# Redesigning an antibody Fv against a DUF2288 protein

Target, a DUF2288 domain-containing protein from Gammaproteobacteria: MSSVPSRDELKAKLNLETSRIHWHDLQTYFARGQVVRVAPELDILEVAAELASDNKTRFQQWMQESKVGDVAADLAQAWYDRNAELWAVVIAPWVLVQDRSGRVLH

Starting antibody Fv: VH: QVQLVQSGAEVKKPGASVKVSCKAFGYNFDWHSIHWVRQAPGQGLEWVGWIYPFNGDKNYAQKFQGRVTMTRDTSISTAYMELSRLRSDDTAVYYCARSMQFGSAFDIWGQGTMVTVSS VL: DIQMTQSPSSVSASVGDRVTIACRASESVSNFFNWYQQRPGKAPQLLIYAVFLLESGVPSRFSGSGSGTDFTLTINSLQPEDFATYYCQQGYSAPHTFGGGTKLEIK

Predicted complex (target, then binder):
Amino acid sequence: MSSVPSRDELKAKLNLETSRIHWHDLQTYFARGQVVRVAPELDILEVAAELASDNKTRFQQWMQESKVGDVAADLAQAWYDRNAELWAVVIAPWVLVQDRSGRVLH
Amino acid sequence: QVQLVQSGAEVKKPGASVKVSCKAFGYNFDWHSIHWVRQAPGQGLEWVGWIYPFNGDKNYAQKFQGRVTMTRDTSISTAYMELSRLRSDDTAVYYCARSMQFGSAFDIWGQGTMVTVSS
Amino acid sequence: DIQMTQSPSSVSASVGDRVTIACRASESVSNFFNWYQQRPGKAPQLLIYAVFLLESGVPSRFSGSGSGTDFTLTINSLQPEDFATYYCQQGYSAPHTFGGGTKLEIK
């Protein structure tokens, strides 16, 4: 019998597993439908926590707002051409990815 | 319009091979995996395998290993499935289907290709 | 391989009825779980993906629920066009197996 961790516990664990990865290295996951795009304005750890908790209400809302979803074909092509470096969080079987190249970081 | 158009019906004798084509229209063929699913008359759906058009990565159900070959030609946006050493129980409608990248669901299906194997 | 057990194999219902179809996976498939509708003589069509997300153009009378190994398709207020065969499918691992199907017939 397993218990569901608190949201804060889950985010802390996921933060330790966040990594940067290049799009060319994600092709197998992409081919298998396992990649989830996360908009640059969202907290990728919060999205991962929602997915891990099986609570889909916020996840569905983000999809309706086009902030979470597929890597569309034109974006996949653009990322491939430049071998984009993405932030990634693994919530098996999912790999969440976020392109932060357009963020202003000061 | 997004669609998959398959080659026409085939009648084959046991021991022969068949090659079914699946041409994609209206989307970037490279970035969506193509799955093959068959349905024997009056029966359910059976997954055969998939191919990723961009690089040719593929995976086959164990039942078909050694008899099926999946290929593609990205210059004409076409996927192929070849099944060899045909038996009467290979008689089925063979579908190609495009995979959504999220959730591994098949959102676009070809019209199906009837393959009949008889003596 | 992951076995998908669908029940019932057939159901008779009237227009306006509520119908529930169950599917059980032999091991967890997480959220890689989908439903298809197949009308006679036609290719299957995606109905629901990722357990509960409706494909574009699918009426809101369809809904999906469940998690892990136990999943349900619900059709509220059946319409004449809903009489078809329904298949569940797992996309978690190859081979991406389907349930045996549920034929929904007019009473």

Residues are numbered sequentially along each chain, and the antibody's are labelled heavy or light. Every structure and binding effect here is computed, not measured.

## The site

The heavy chain covers the target helix carrying Gln27, Phe30, Ala31 and Arg32, and reaches another helical stretch from Ala73 to Tyr80. Its third binding loop, CDR-H3, sets heavy Phe102 among target Val36, Phe59, Met63 and Trp94, a hydrophobic patch bordered by Asp70. The light chain meets target Pro93 and Trp94, along with Lys56, Gln60 and Met63.

Each design is built on and compared with the reference, the best design so far. The starting Fv is the first reference.

## Heavy Y52L with light Y49F

Heavy Tyr52 hydrogen-bonds to target Gln27 and rests on Ala31, while light Tyr49, in the framework, grazes target Met63. With heavy Y52L and light Y49F introduced, predicted affinity falls. No reliable pose emerges. Leucine cannot make the Gln27 bond, which may matter, but either change could be responsible.

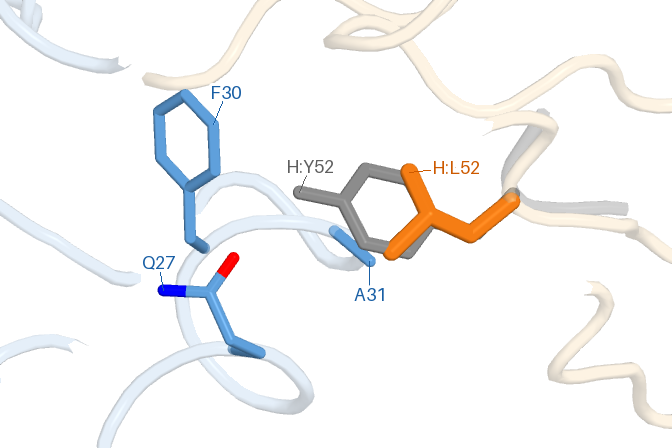
Heavy Y52L beside target Gln27, Phe30 and Ala31, with the old side chain gray, the new one orange and target residues blue. Throughout, dashed lines are the polar contacts of just the one model drawn; the text goes by what most predictions agree on, which may be fewer bonds.

## Heavy W31D with light F52Q

Heavy Trp31, in CDR-H1, lies against target Phe30, Ala73, Ala76, Gln77 and Tyr80, and hydrogen-bonds to Gln77. Light Phe52, in CDR-L2, touches target Lys56 and Gln60. The changes appear to impair modelled binding severely. The binder's placement is uncertain, but trading two aromatic rings for smaller polar groups probably sacrifices much packing.

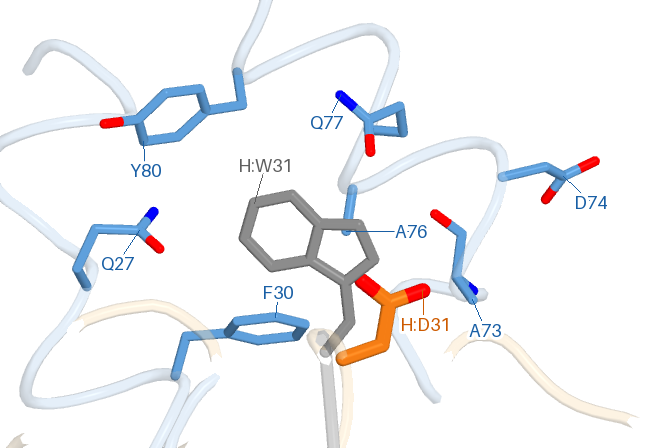
Heavy W31D, overlaid on the reference pose, near target Phe30, Gln77 and Tyr80.

## Heavy G103Y

Heavy Gly103, in CDR-H3, shares a backbone hydrogen bond with target Gly33. The predicted call on G103Y: it greatly reduces binding. No dependable complex results from this single change. Where two backbones approach so closely, a large ring probably has too little room.

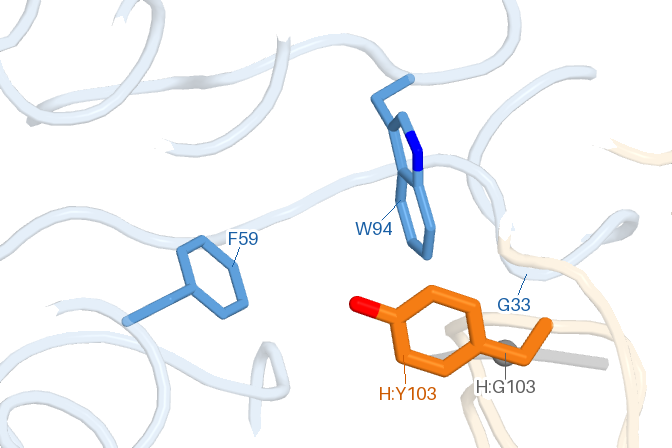
Heavy G103Y, overlaid on the reference pose, near target Gly33, Phe59 and Trp94.

## Heavy Y52F/Q101R

Heavy Tyr52 bonds to target Gln27, and heavy Gln101, in CDR-H3, leans on target Phe30. The predicted outcome for Y52F/Q101R, against the reference, is a large loss. The new contacts cannot be read reliably. Phenylalanine lacks tyrosine's hydroxyl, and arginine may be too long to fit beside Phe30.

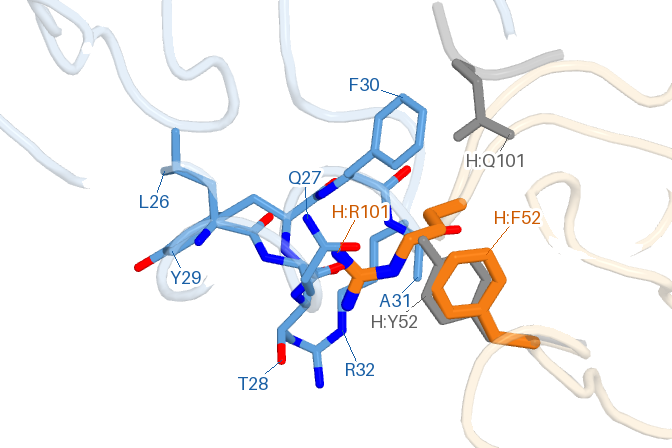
Heavy Y52F/Q101R, overlaid on the reference pose, near target Gln27, Phe30 and Ala31.

## Heavy W31R/Y52R

Heavy Trp31 and Tyr52 together cover target Phe30 and Ala31 and bond to Gln77 and Gln27. If both become arginine, binding is expected to be badly compromised. The model finds no convincing pose. Flexible, charged side chains are likely poor substitutes for rings on this largely nonpolar surface.

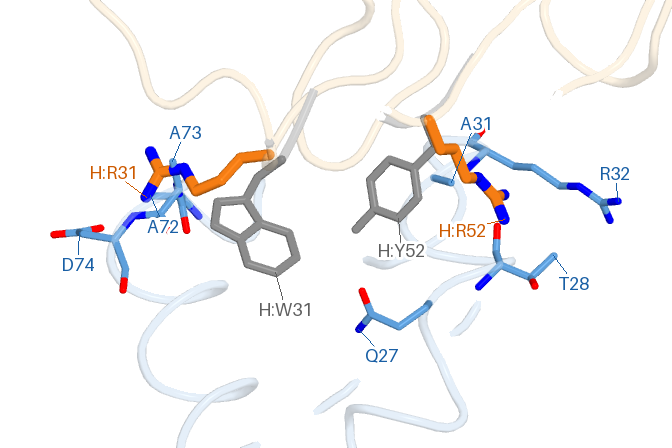
Heavy W31R/Y52R, overlaid on the reference pose, near target Gln27, Ala31 and Ala73.

## Heavy Y52R with light F32Y/Y49K

Light Phe32, in CDR-L1, sits against target Gln34, Pro93 and Trp94. Light Tyr49 brushes target Met63, and heavy Tyr52 bonds to target Gln27. With all three changed, predicted affinity drops. No trustworthy pose is available to apportion the loss, though removing heavy Tyr52 is again a suspect.

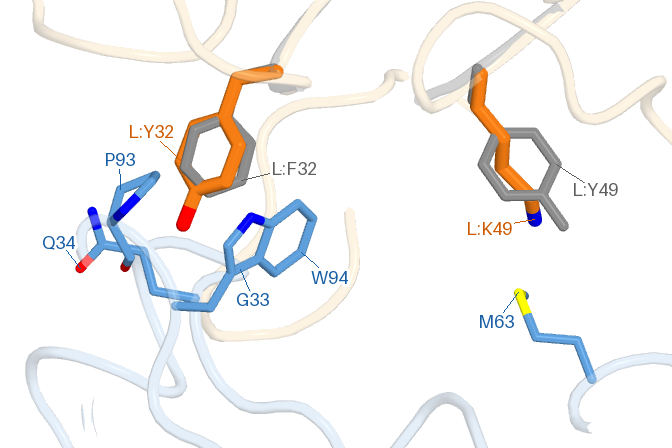
Light F32Y/Y49K, overlaid on the reference pose, near target Met63, Pro93 and Trp94.

## Light N31M

Light Asn31, in CDR-L1, touches target Trp94. N31M appears to improve modelled binding, and this design becomes the reference.

Methionine keeps the Trp94 contact and also reaches target Lys56 and Phe59. Its longer, nonpolar side chain plausibly suits the aromatic rings and the lysine's hydrocarbon stem. Nearby, light Ser30 gains a hydrogen bond to target Trp94 and light Phe32 meets target Gly33, while light Phe52 loses target Lys56.

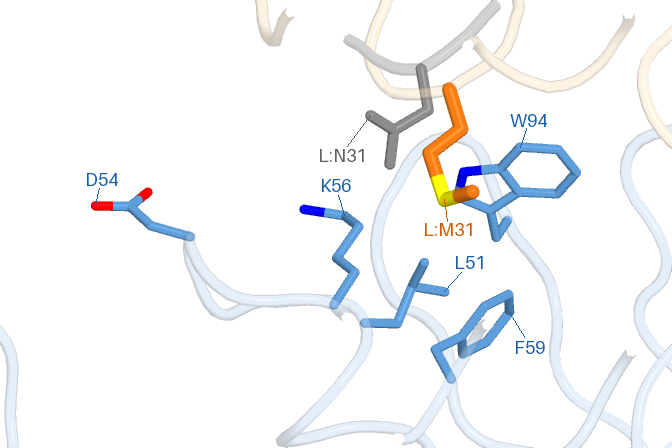
Light N31M beside target Lys56, Phe59 and Trp94.

## Heavy F102I/G103I

In this reference, heavy Phe102 nestles against target Val36, Met63, Asp70 and Trp94, and heavy Gly103 bonds to target Gly33. The computed outcome for F102I/G103I is a loss.

Heavy Ile102 exchanges target Met63 for Gly69, and heavy Ile103 picks up Met63. However, the Gly33 bond disappears, as do the bond from heavy Ser104 to target Arg32 and the contacts of light Ser30 and Met31 with target Trp94. The new packing apparently fails to compensate.

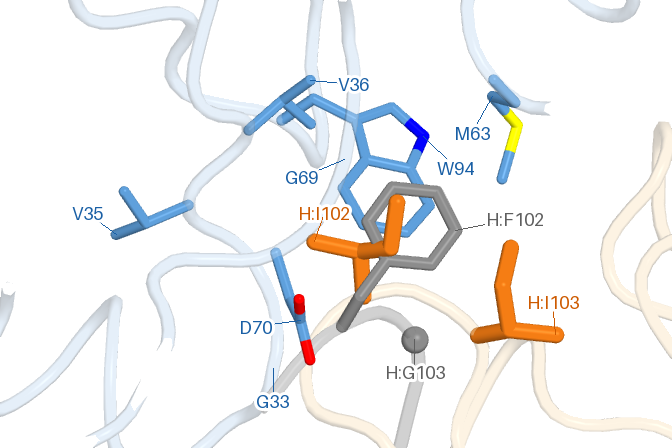
Heavy F102I/G103I beside target Gly33, Val36, Met63 and Trp94.

## Heavy W50Y/M100S/F102K

Heavy Trp50, in CDR-H2, rests on target Ala31. Heavy Met100 has no stable partner, and heavy Phe102 fills the hydrophobic patch. With W50Y/M100S/F102K, binding is expected to be compromised.

Heavy Tyr50 touches target Ala31 and Arg32, and heavy Ser100 grazes target Asp70. Heavy Lys102 bonds to Asp70 through its own backbone but gives up the ring's packing. That, along with loss of the bond to target Gly33, is the likeliest cost.

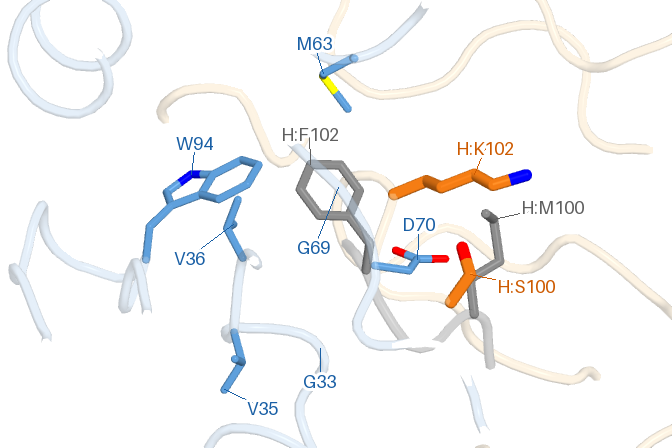
Heavy M100S/F102K beside target Val36, Met63, Asp70 and Trp94.

## Heavy F54W/F102L/G103R

Heavy Phe54, in CDR-H2, contacts target Tyr80, while heavy Phe102 and Gly103 hold the hydrophobic patch and target Gly33. With these three changes, predicted affinity falls sharply. The pose is unresolved. Crowding at heavy position 103 would fit the G103Y result, although the other changes may contribute.

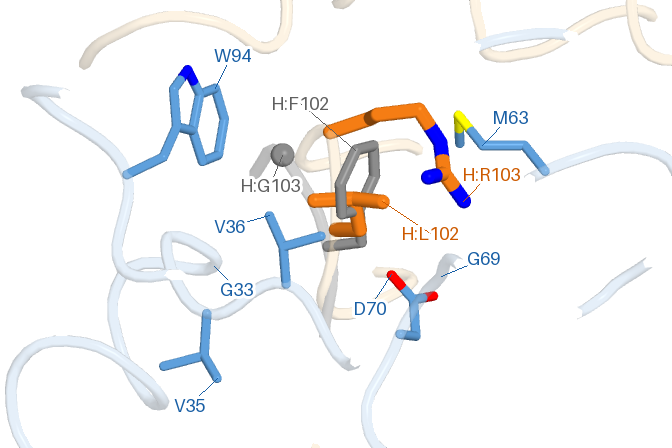
Heavy F102L/G103R beside target Gly33, Val36, Asp70 and Trp94.

## Heavy W31Y/Q101F

Heavy Trp31 spans target Phe30, Ala76, Gln77 and Tyr80, and heavy Gln101 also touches Phe30. W31Y/Q101F appears to weaken modelled binding greatly. No clear arrangement is found. Tyrosine may not reproduce tryptophan's broad coverage and Gln77 bond, and phenylalanine may crowd CDR-H3.

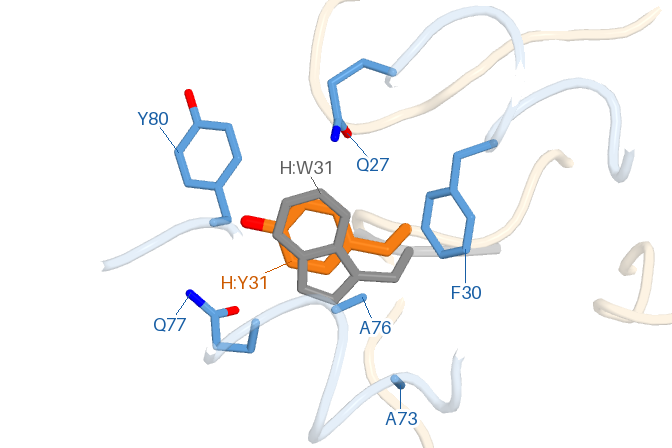
Heavy W31Y, overlaid on the reference pose, near target Phe30, Gln77 and Tyr80.

## Heavy S33R with light F32Y

Heavy Ser33, in CDR-H1, hydrogen-bonds to the backbone of target Ala31. Light Phe32 contacts target Gly33, Gln34, Pro93 and Trp94. The prediction for this pair is much weaker binding. There is no reliable structure to inspect, but arginine probably cannot fit where serine makes its short-range bond. The added tyrosine hydroxyl may also interfere.

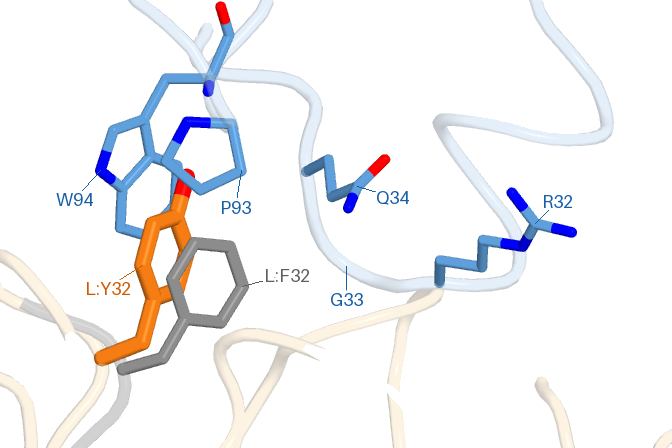
Light F32Y, overlaid on the reference pose, near target Gln34, Pro93 and Trp94.

## Heavy Y52F/Q101R with light F32R

Heavy Tyr52 and Gln101 contact target Gln27, Ala31 and Phe30, while light Phe32 covers target Pro93 and Trp94. Relative to the reference, the predicted outcome is a large loss. The pose is again uncertain. The heavy pair fares badly without light F32R too, so little can be concluded about that change.

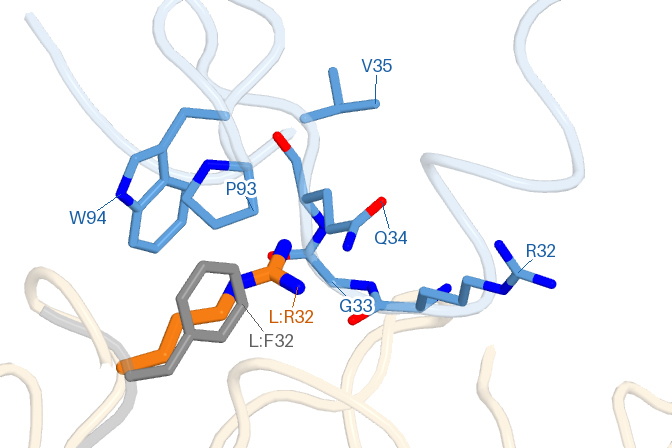
Light F32R, overlaid on the reference pose, near target Gln34, Pro93 and Trp94.

## Heavy D57E/Q101T

Heavy Asp57, in CDR-H2, only just reaches target Thr28, and heavy Gln101 leans on target Phe30. With D57E/Q101T, binding is expected to be greatly improved. This becomes the reference, retaining light N31M.

Heavy Glu57, one carbon longer, lies against target Thr28 and forms a salt bridge with Arg32. Heavy Thr101 keeps target Phe30 and adds a hydrogen bond to the backbone of Val71. Both plausibly put a polar group at a better distance, but their contributions cannot be separated. Heavy Trp50, Tyr52 and Phe102 also gain packing, while heavy Ser104 loses its bond to target Arg32, and light Ser30 and Met31 lose contacts with target Trp94.

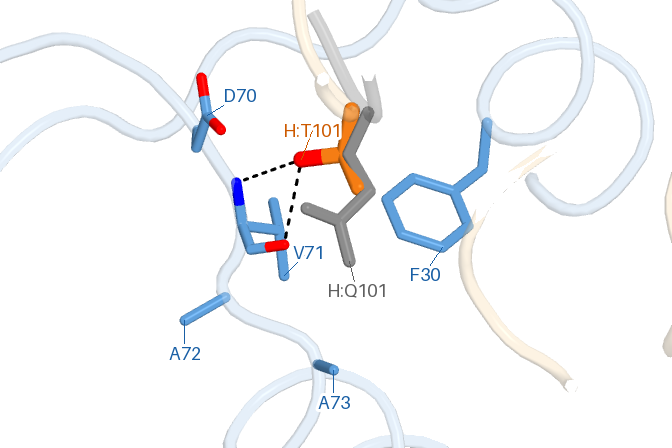
Heavy Q101T beside target Phe30, Asp70 and Val71.

## Heavy Y52F/F54L/S104A

Heavy Tyr52 now covers target Phe30 and Ala31 while bonding to Gln27. Heavy Phe54 meets target Tyr80, and heavy Ser104 skims target Arg32. With Y52F/F54L/S104A introduced, predicted affinity falls steeply.

Heavy Phe52 and Leu54 keep their packing partners, but the Gln27 bond is gone and heavy Ala104 makes no lasting contact. Contacts with target Phe59 and Gln64 also slip elsewhere. The missing tyrosine hydroxyl is a plausible cause, consistent with every replacement at that position, though never tested alone.

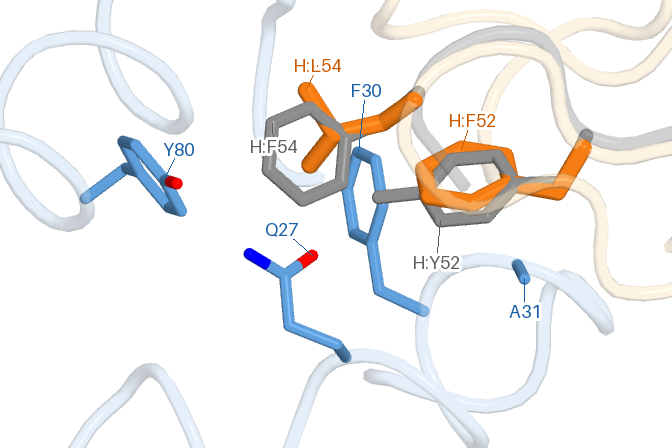
Heavy Y52F/F54L beside target Gln27, Phe30, Ala31 and Tyr80.

## Heavy M100R with light L53R/A94E

Heavy Met100 grazes target Asp70. Light Leu53, in CDR-L2, touches target Met63 and Gln64, and light Ala94, in CDR-L3, has no steady partner. The changes appear to improve modelled binding, and all three are kept.

Heavy Arg100 forms a salt bridge with target Asp70, and light Glu94 forms one with target Arg32. Light Arg53 retains only target Met63. Heavy Glu57 trades its Arg32 bridge for a hydrogen bond to target Thr28, while heavy Ser104 regains its bond to the Arg32 backbone. Charge pairing probably explains the gain, though no single change can be credited.

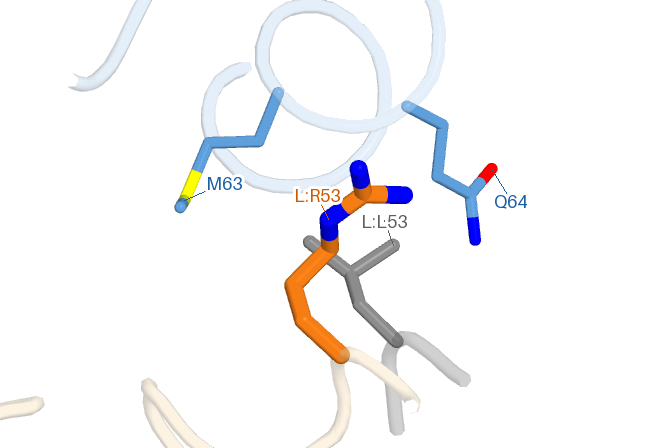
Light L53R beside target Met63 and Gln64.

## The resulting Fv

The best design overall carries heavy D57E/M100R/Q101T and light N31M/L53R/A94E. It is predicted to bind far better than the starting Fv, with a confidently modelled interface.

Final sequence: VH: QVQLVQSGAEVKKPGASVKVSCKAFGYNFDWHSIHWVRQAPGQGLEWVGWIYPFNGEKNYAQKFQGRVTMTRDTSISTAYMELSRLRSDDTAVYYCARSRTFGSAFDIWGQGTMVTVSS VL: DIQMTQSPSSVSASVGDRVTIACRASESVSMFFNWYQQRPGKAPQLLIYAVFRLESGVPSRFSGSGSGTDFTLTINSLQPEDFATYYCQQGYSEPHTFGGGTKLEIK

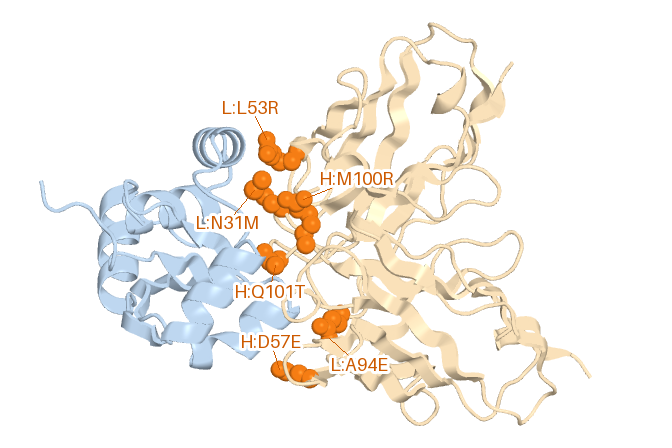
The whole final complex, with the target pale blue, the binder pale orange and side chains that differ from the start as orange spheres.

## What this target wants from a binder

The predictions favor keeping an aromatic core: heavy Trp31 across target Phe30 and the Ala73 to Tyr80 helix, heavy Tyr52 bonding to target Gln27, heavy Phe102 in the hydrophobic patch, and light Phe32 on target Pro93 and Trp94. Every design replacing one of these fares worse, though always with other changes present. At light position 31, methionine near target Lys56 and Phe59 is favored on its own.

Around that core, they favor polar groups with suitable reach and charge: threonine at heavy 101 for the backbone of target Val71, arginine at heavy 100 for target Asp70, and glutamates at heavy 57 and light 94 for target Thr28 and Arg32. This support also comes from grouped changes.

They argue against putting charges in place of the core's rings, and against bulk where the binder meets the target's backbone. Heavy Gly103 is best left as glycine, and heavy Ser33 is probably best kept small and polar.